Student: A phenylalanine sits amid the strands of this site on the target, an AsnC family protein. How does the helical minibinder meet it?

Target: MDELDKRLITELRINGRASVPQLAELLGVARATAQKRLDRMIANGDIKGFTVRVRDDIGKDQIRAFMLIEMSGSSLKATISAIKRVPGLTGVFNTNGIWDVIAELEVSTISELNEVISTIRSLQGVSKSETFIMLGPA

Starting binder: SNEALRRLEQRVRRVLALLDEGPRRGYERAFERVLDYVWFGGLSERQKAQLMQFINRILDRIEARH

The two are predicted to dock like this:
């Protein structure tokens, strides 16, 4: 996948209903070029499909956060495995060979959030963490 | 704005290109998830700015190592 393909995907993430002429204009390419790229990426599975995102927080009180976790020591795989087992995590992103882990959290209360943060900070091999809490609409 | 977010995505691609494939793929997956929240999470402009700051801080650290 080259740079133009990645730009086309970025524009479709912004507007999944963008027409081929719109994509061509945004990318500064001929419509035939945009169409061929789009068709190829759909046919070869680079684009798996299109869907909608709906707000799903209506009727649920959830607190979402990202943690940047800094690790130290020699047992990075064991530390990552321990992090993955902490309840409340919906994603763990290992930077493979770099000592940072990014974790996605979803919990019901601030007390649960603090418990997750404390648990992660207490794990062997975790040296620092920062938490970015996504509060509801302002 | 959408323009600021497009510029951030361009920076992400540029900075991650400094990394070997393994670490690059790890950051690509993480940033894709964070950017999904910025684009589609129903966030206030303040929350979007915070998440964009989060990405930029990580990018700053990558550039400092290279």
């Amino acid at each position: 996948m080259d740079e133009l393909d990645k730009r086309l995907i970025t524009e479709l993430r912004i507007n999944g209903r963008a027409s081929v002429p719109q994509l061509a204009e945004l990318l500064g390419v001929a419509r035939a070029t945009a169409q061929k790229r789009l068709d190829r990426m759909i046919a070869n599975g680079d684009i798996k499909g299109f869907t909608v995102r709906v707000r799903d927080d209506i009727g649920k009180d959830q607190i979402r956060a990202f943690m940047l976790i800094e690790m130290s020591g020699s047992s990075l795989k064991a530390t990552i495995s321990a992090i993955k087992r902490v309840p409340g995590l919906t994603g763990v992103f290992n930077t493979n060979g770099i000592w940072d882990v990014i974790a996605e959290l979803e919990v019901s209360t601030i007390s649960e959030l603090n418990e997750v943060i404390s648990t992660i900070r207490s794990l062997q091999g975790v040296s620092k963490s920062e938490t970015f809490i996504m509060l509801g609409p302002a | 704005s959408n323009e600021a977010l497009r510029r951030l995505e361009q920076r992400v691609r540029r900075v991650l290109a400094l990394l070997d494939e393994g670490p690059r793929r790890g950051y690509e997956r993480a940033f894709e998830r964070v950017l999904d929240y910025v684009w589609f999470g129903g966030l206030s402009e303040r929350q979007k700015a915070q998440l964009m700051q989060f990405i930029n801080r990580i990018l700053d650290r990558i550039e400092a190592r290279h």

Tutor: That is target Phe66, which lies against binder Arg33, Val34, Tyr37 and Leu51, along with Phe54. All structures and outcomes here are computed predictions, plausible but unconfirmed by measurement. Each candidate changes the binder and is compared with the template, the best design so far.

Student: Take methionine in place of Glu9, which grazes target Thr10 from helix 1, and glutamine in place of Ser44, a loop residue with no steady partner. Frankly, is that bad news for predicted binding?

Tutor: No, good news: predicted binding rises, and both changes enter the template. Met9 rests on target Thr10 and Arg13, while Gln44 reaches target Ala138. Either change could be responsible.

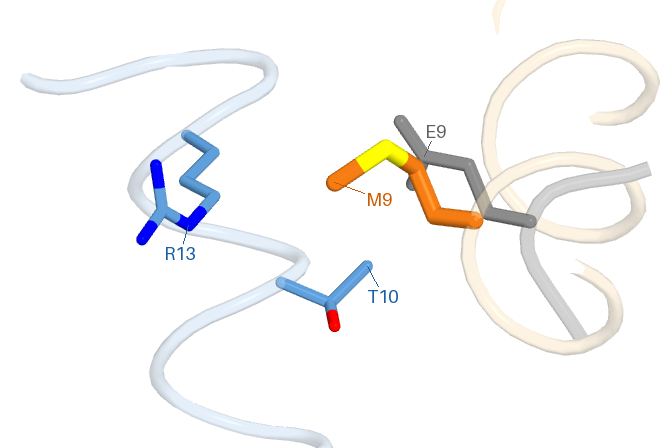
Methionine in place of Glu9 near target Thr10 and Arg13, with the old side chain gray, the new one orange and target residues blue. The close-ups each come from a single predicted structure, whose polar contacts are dashed; some don't hold up in repeat predictions, and the text doesn't count them.

Student: True or false: tyrosine in place of Met9, which touches target Thr10 and Arg13, would outperform the template.

Tutor: False, they are predicted to tie, so methionine stays. The ring keeps those partners and adds target Ile14, but extra surface here seems to earn nothing.

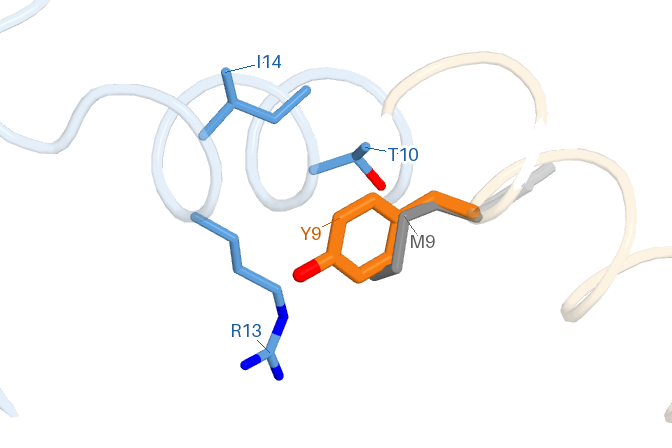
Tyrosine in place of Met9, with target Thr10, Arg13 and Ile14.

Student: In helix 3, Phe54 nestles among target Phe66, Leu68, Ile102 and Phe132. Is modelled binding worse or better with aspartate in its place?

Tutor: Far worse, and no reliable bound arrangement is predicted. Burying a charge among those oily side chains is probably costly, as is losing the ring.

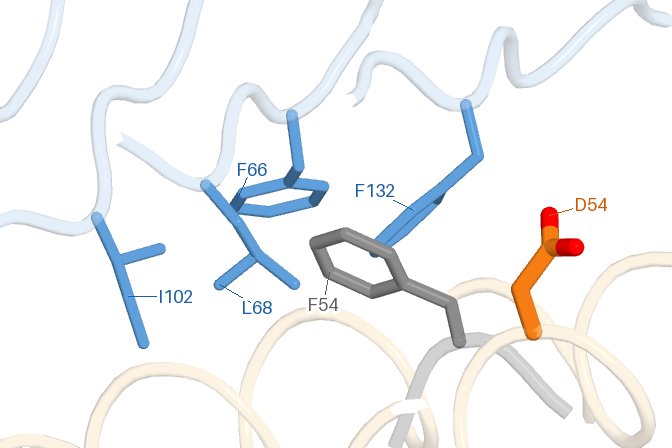
Aspartate in place of Phe54, with target Phe66, Leu68, Ile102 and Phe132.

Student: Arg6 in helix 1 forms a salt bridge with target Glu11 and leans on target Ile14. Does phenylalanine in its place lose predicted affinity?

Tutor: Yes, a large loss is predicted, and the binder's placement becomes uncertain. A ring cannot replace the charge pairing, which may anchor this helix.

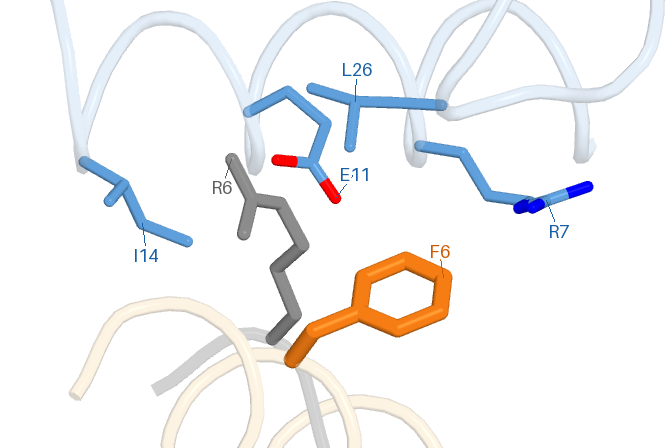
Phenylalanine in place of Arg6, with target Arg7, Glu11, Ile14 and Leu26.

Student: In helix 2, Gly26 skims target Asn94 and Thr95, and Trp39 covers target Arg13 and Ile14. Is glutamine in place of Gly26, with glutamate in place of Trp39, bad news?

Tutor: Yes, predicted binding suffers badly, with no convincing complex. Crowding at position 26 or the new charge at 39 could be responsible, but the pair cannot be separated.

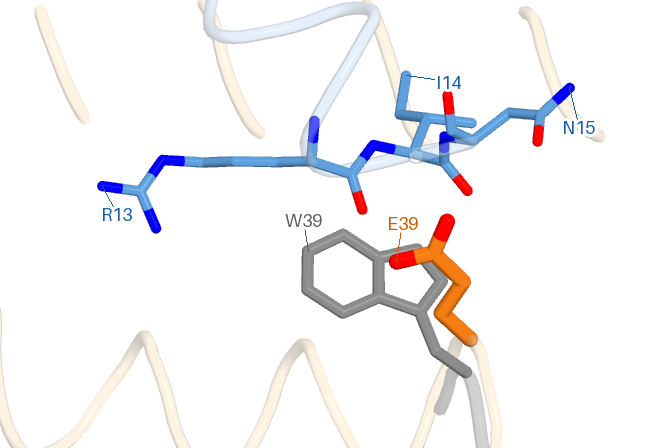
Glutamate in place of Trp39, laid onto the template's pose, with target Arg13, Ile14 and Asn15.

Student: True or false: methionine in place of Val34, which meets target Phe66 from helix 2, would beat the template.

Tutor: True, by a wide predicted margin, and it becomes the template. Met34 still meets Phe66. Binder Leu43 gains target Met134, and binder Gln50 and Leu51 gain target Phe132, though some other contacts go. The longer, flexible side chain may let the helices settle better against the strands.

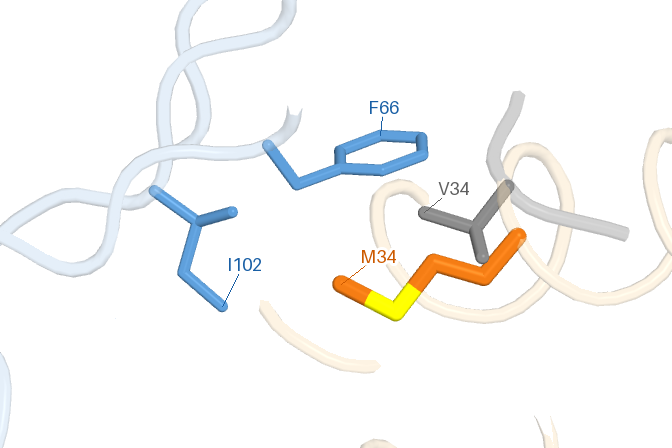
Methionine in place of Val34, with target Phe66 and Ile102.

Student: Loop residue Leu43 now touches target Met134, and Phe54 touches target Leu68 and Phe132. Is modelled binding worse or better with phenylalanine in place of Leu43 and methionine in place of Phe54?

Tutor: Predicted binding is worse, so neither is kept. Both retain their partners, while Phe43 adds target Gly136 and Met54 adds target Phe66. The contacts don't explain the decline.

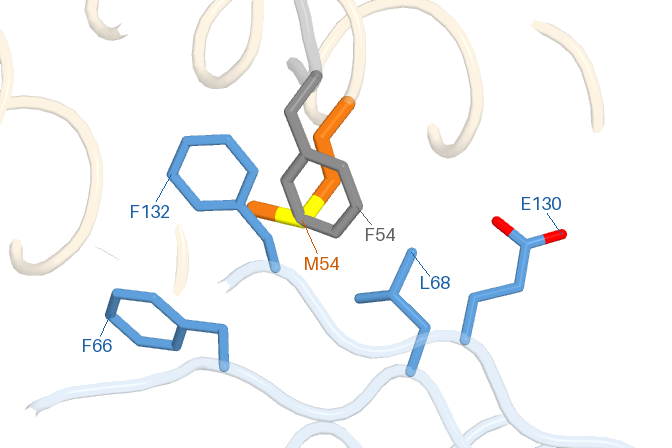
Methionine in place of Phe54, with target Phe66, Leu68, Glu130 and Phe132.

Student: Does glycine in place of Arg29, which lies on target Phe93 from helix 2, cost predicted affinity?

Tutor: No, computed affinity is preserved, and the template stands. Glycine hardly reaches the ring, suggesting that this arginine contact contributes little.

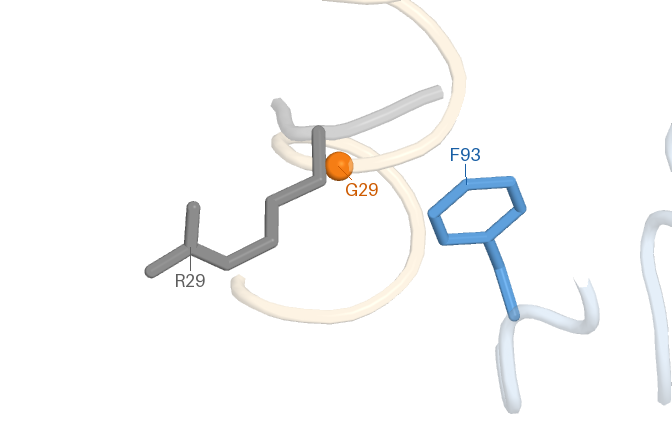
Glycine in place of Arg29, with target Phe93.

Student: Met9 now spans target Thr10, Arg13 and Ile14. Honestly, is alanine in its place bad news?

Tutor: No, the prediction is neutral, and Met9 stays. Alanine only brushes target Thr10. Since alanine, methionine and tyrosine all serve, the earlier gain may have come from removing Glu9 or adding Gln44.

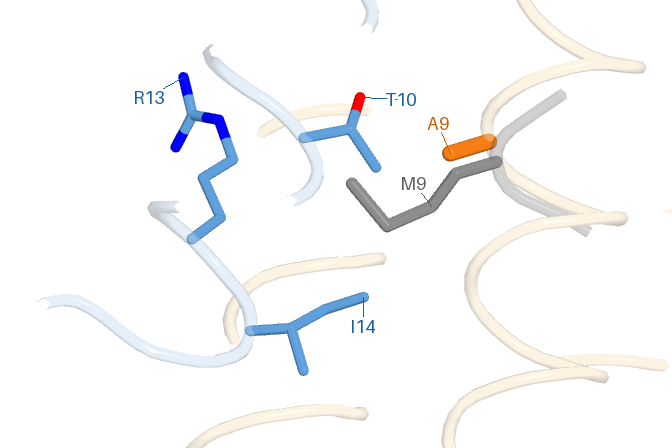
Alanine in place of Met9, with target Thr10, Arg13 and Ile14.

Student: Trp39 now rests on target Ile14 and hydrogen-bonds to its backbone. True or false: glutamine in its place would outperform the template.

Tutor: True, it is predicted to bind better and is carried forward. Gln39 hydrogen-bonds to the backbone of target Arg13 instead. A smaller, uncharged polar group may suit this spot better than a bulky ring.

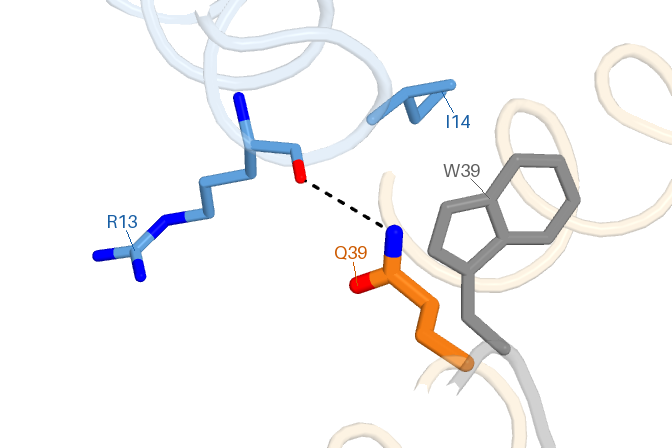
Glutamine in place of Trp39, with target Arg13 and Ile14.

Student: Is modelled binding worse or better with phenylalanine in place of Ile58, which contacts target Leu68 from helix 3?

Tutor: Far worse, by the prediction. The ring reaches target Leu68, Trp99 and Ile102, and binder Tyr27 gains backbone hydrogen bonds to target Ile98 and Trp99. Those additions don't explain the loss, though the larger ring may strain the fit.

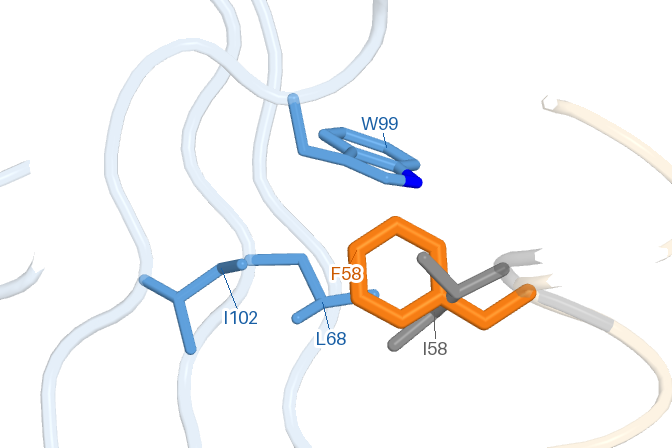
Phenylalanine in place of Ile58, with target Leu68, Trp99 and Ile102.

Student: Binder Arg13 in helix 1 pairs with target Glu3 and touches target Lys6, while Tyr27 in helix 2 lies on target Thr95 and Ile102. Does alanine in place of Arg13, with glutamate in place of Tyr27, lose predicted affinity?

Tutor: Yes, the expected loss is large. Ala13 has no steady partner. Glu27 keeps target Thr95 and hydrogen-bonds to the backbone of target Asn96, but leaves Ile102. Losing either the ring or the salt bridge could matter.

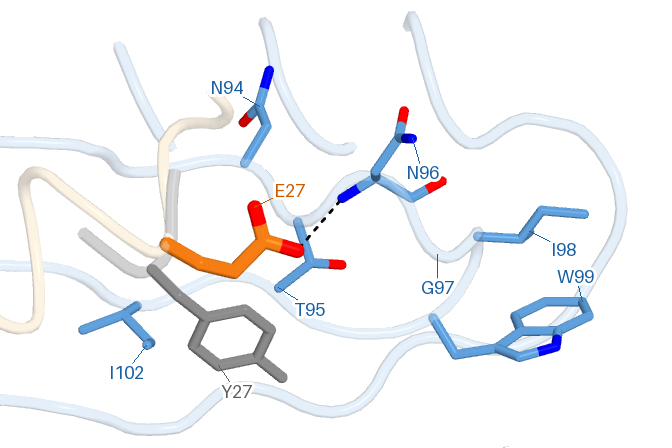
Glutamate in place of Tyr27, with target residues including Thr95, Asn96 and Ile102.

Student: Gly26 lightly meets target Phe93, Asn94 and Thr95, and Leu51 in helix 3 touches target Phe132. Is serine in place of Gly26, with arginine in place of Leu51, bad news?

Tutor: Yes, modelled binding suffers greatly. Ser26 presses on target Phe93, which loses binder Ala30 and Arg33. Arg51 keeps target Phe132 and hydrogen-bonds to the backbone of target Ile133. Serine may crowd the helix, or arginine may sit poorly on an oily surface.

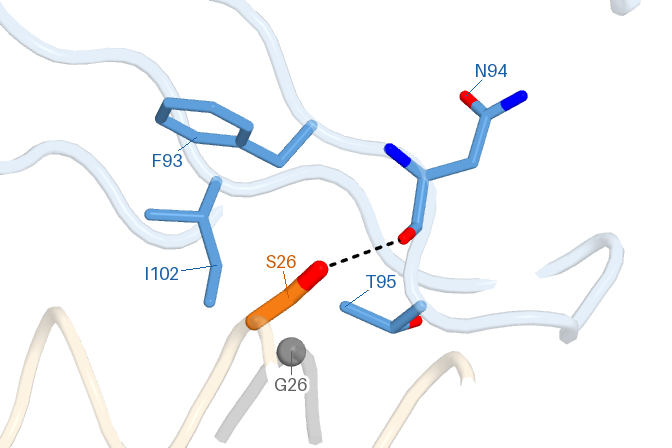
Serine in place of Gly26, with target Phe93, Asn94, Thr95 and Ile102.

Student: True or false: lysine in place of Tyr27, the ring against target Thr95 and Ile102, would beat the template.

Tutor: False, it is expected to underperform. Lys27 trades both contacts for a hydrogen bond to the backbone of target Asp100. Candidates with either charge here fare worse, so the ring's packing probably matters.

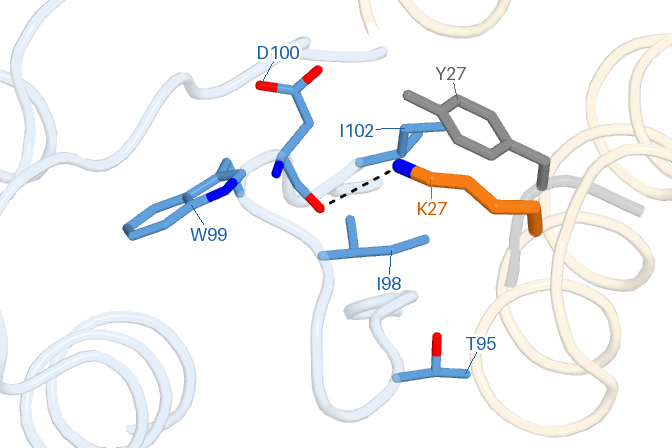
Lysine in place of Tyr27, with target residues including Thr95, Asp100 and Ile102.

Student: On the present template, Arg29 still lies on target Phe93. Is modelled binding worse or better with glycine in its place?

Tutor: Neither; predicted binding is unchanged, and Arg29 stays. Glycine again only grazes the ring, while binder Arg13 gains a hydrogen bond to target Thr10. The side chain at 29 looks dispensable.

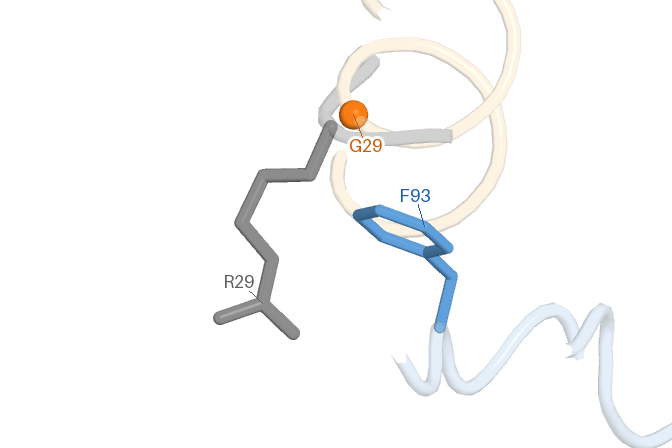
Glycine in place of Arg29, beside target Phe93.

Student: Glu32 in helix 2 scarcely reaches target Arg13, and Ala49 in helix 3 has no lasting target contact. Does aspartate in place of Glu32, with isoleucine in place of Ala49, lose predicted affinity?

Tutor: No, computed affinity holds level, and neither is adopted. Asp32 forms a salt bridge with target Arg13, while Ile49 finds no partner. The cost of stripping water from the charges may cancel their attraction.

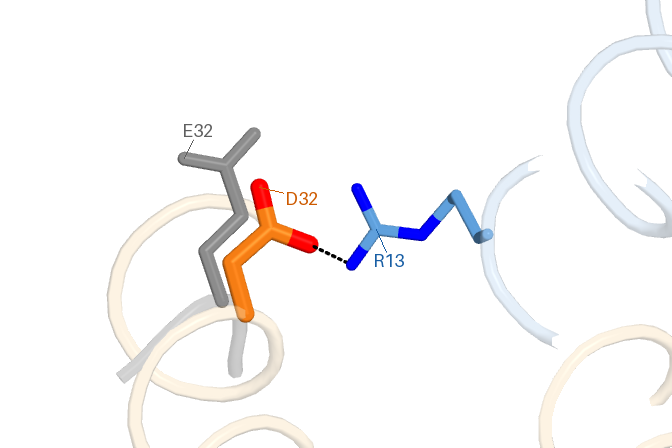
Aspartate in place of Glu32, with target Arg13.

Student: Frankly, is aspartate in place of binder Arg13, the partner of target Glu3 and Lys6, bad news?

Tutor: No, it is neutral news for predicted binding, and the template stands. Asp13 loses both partners and just skims target Thr10. That salt bridge seems optional, which points toward the Tyr27 change in the earlier paired loss.

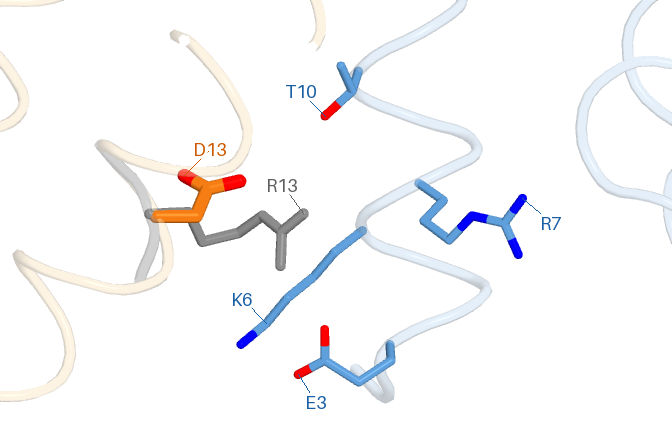
Aspartate in place of binder Arg13, with target Glu3, Lys6, Arg7 and Thr10.

Student: True or false: asparagine in place of Pro23, which meets target Asn96 from early in helix 2, would outperform the template.

Tutor: False, it is predicted to fall far behind, with no dependable placement on the target. Proline's rigid ring may shape the start of the helix to fit that target loop.

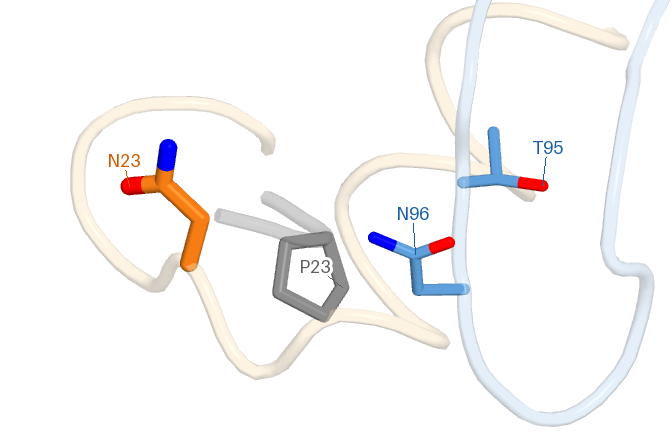
Asparagine in place of Pro23, laid onto the template's pose, with target Thr95 and Asn96.

Student: Which candidate ranks highest overall?

Tutor: The one carrying Met9, Met34, Gln39 and Gln44. It is predicted to bind far better than the start, with a confidently modelled interface.

Its sequence: SNEALRRLMQRVRRVLALLDEGPRRGYERAFERMLDYVQFGGLQERQKAQLMQFINRILDRIEARH

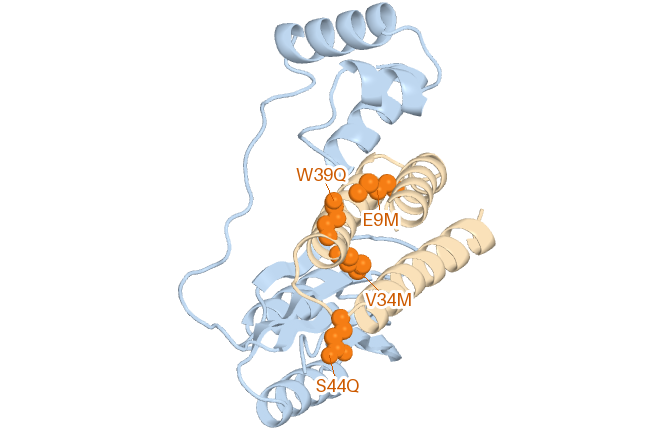
The whole final complex, with the target pale blue, the binder pale orange and side chains that differ from the start as orange spheres.

Student: So what does this target want from a binder?

Tutor: The predictions favor well-fitted hydrophobic side chains over target Phe66, Leu68 and Phe132: flexible methionine at binder position 34, an aromatic ring at 54 and isoleucine at 58. Beside the target loop around Thr95, they favor binder Pro23 and Tyr27, and perhaps tiny Gly26, though it is never changed alone. Along the target's helix, they favor positive Arg6 on the binder facing target Glu11, and neutral, polar glutamine at binder position 39. Binder positions 9, 13 and 29 look tolerant.

They disfavor charge at binder positions 27 and 54, phenylalanine at 6 or 58, and asparagine at 23. Extra contacts alone are a poor guide, since several candidates add them and are still predicted to bind no better, or worse.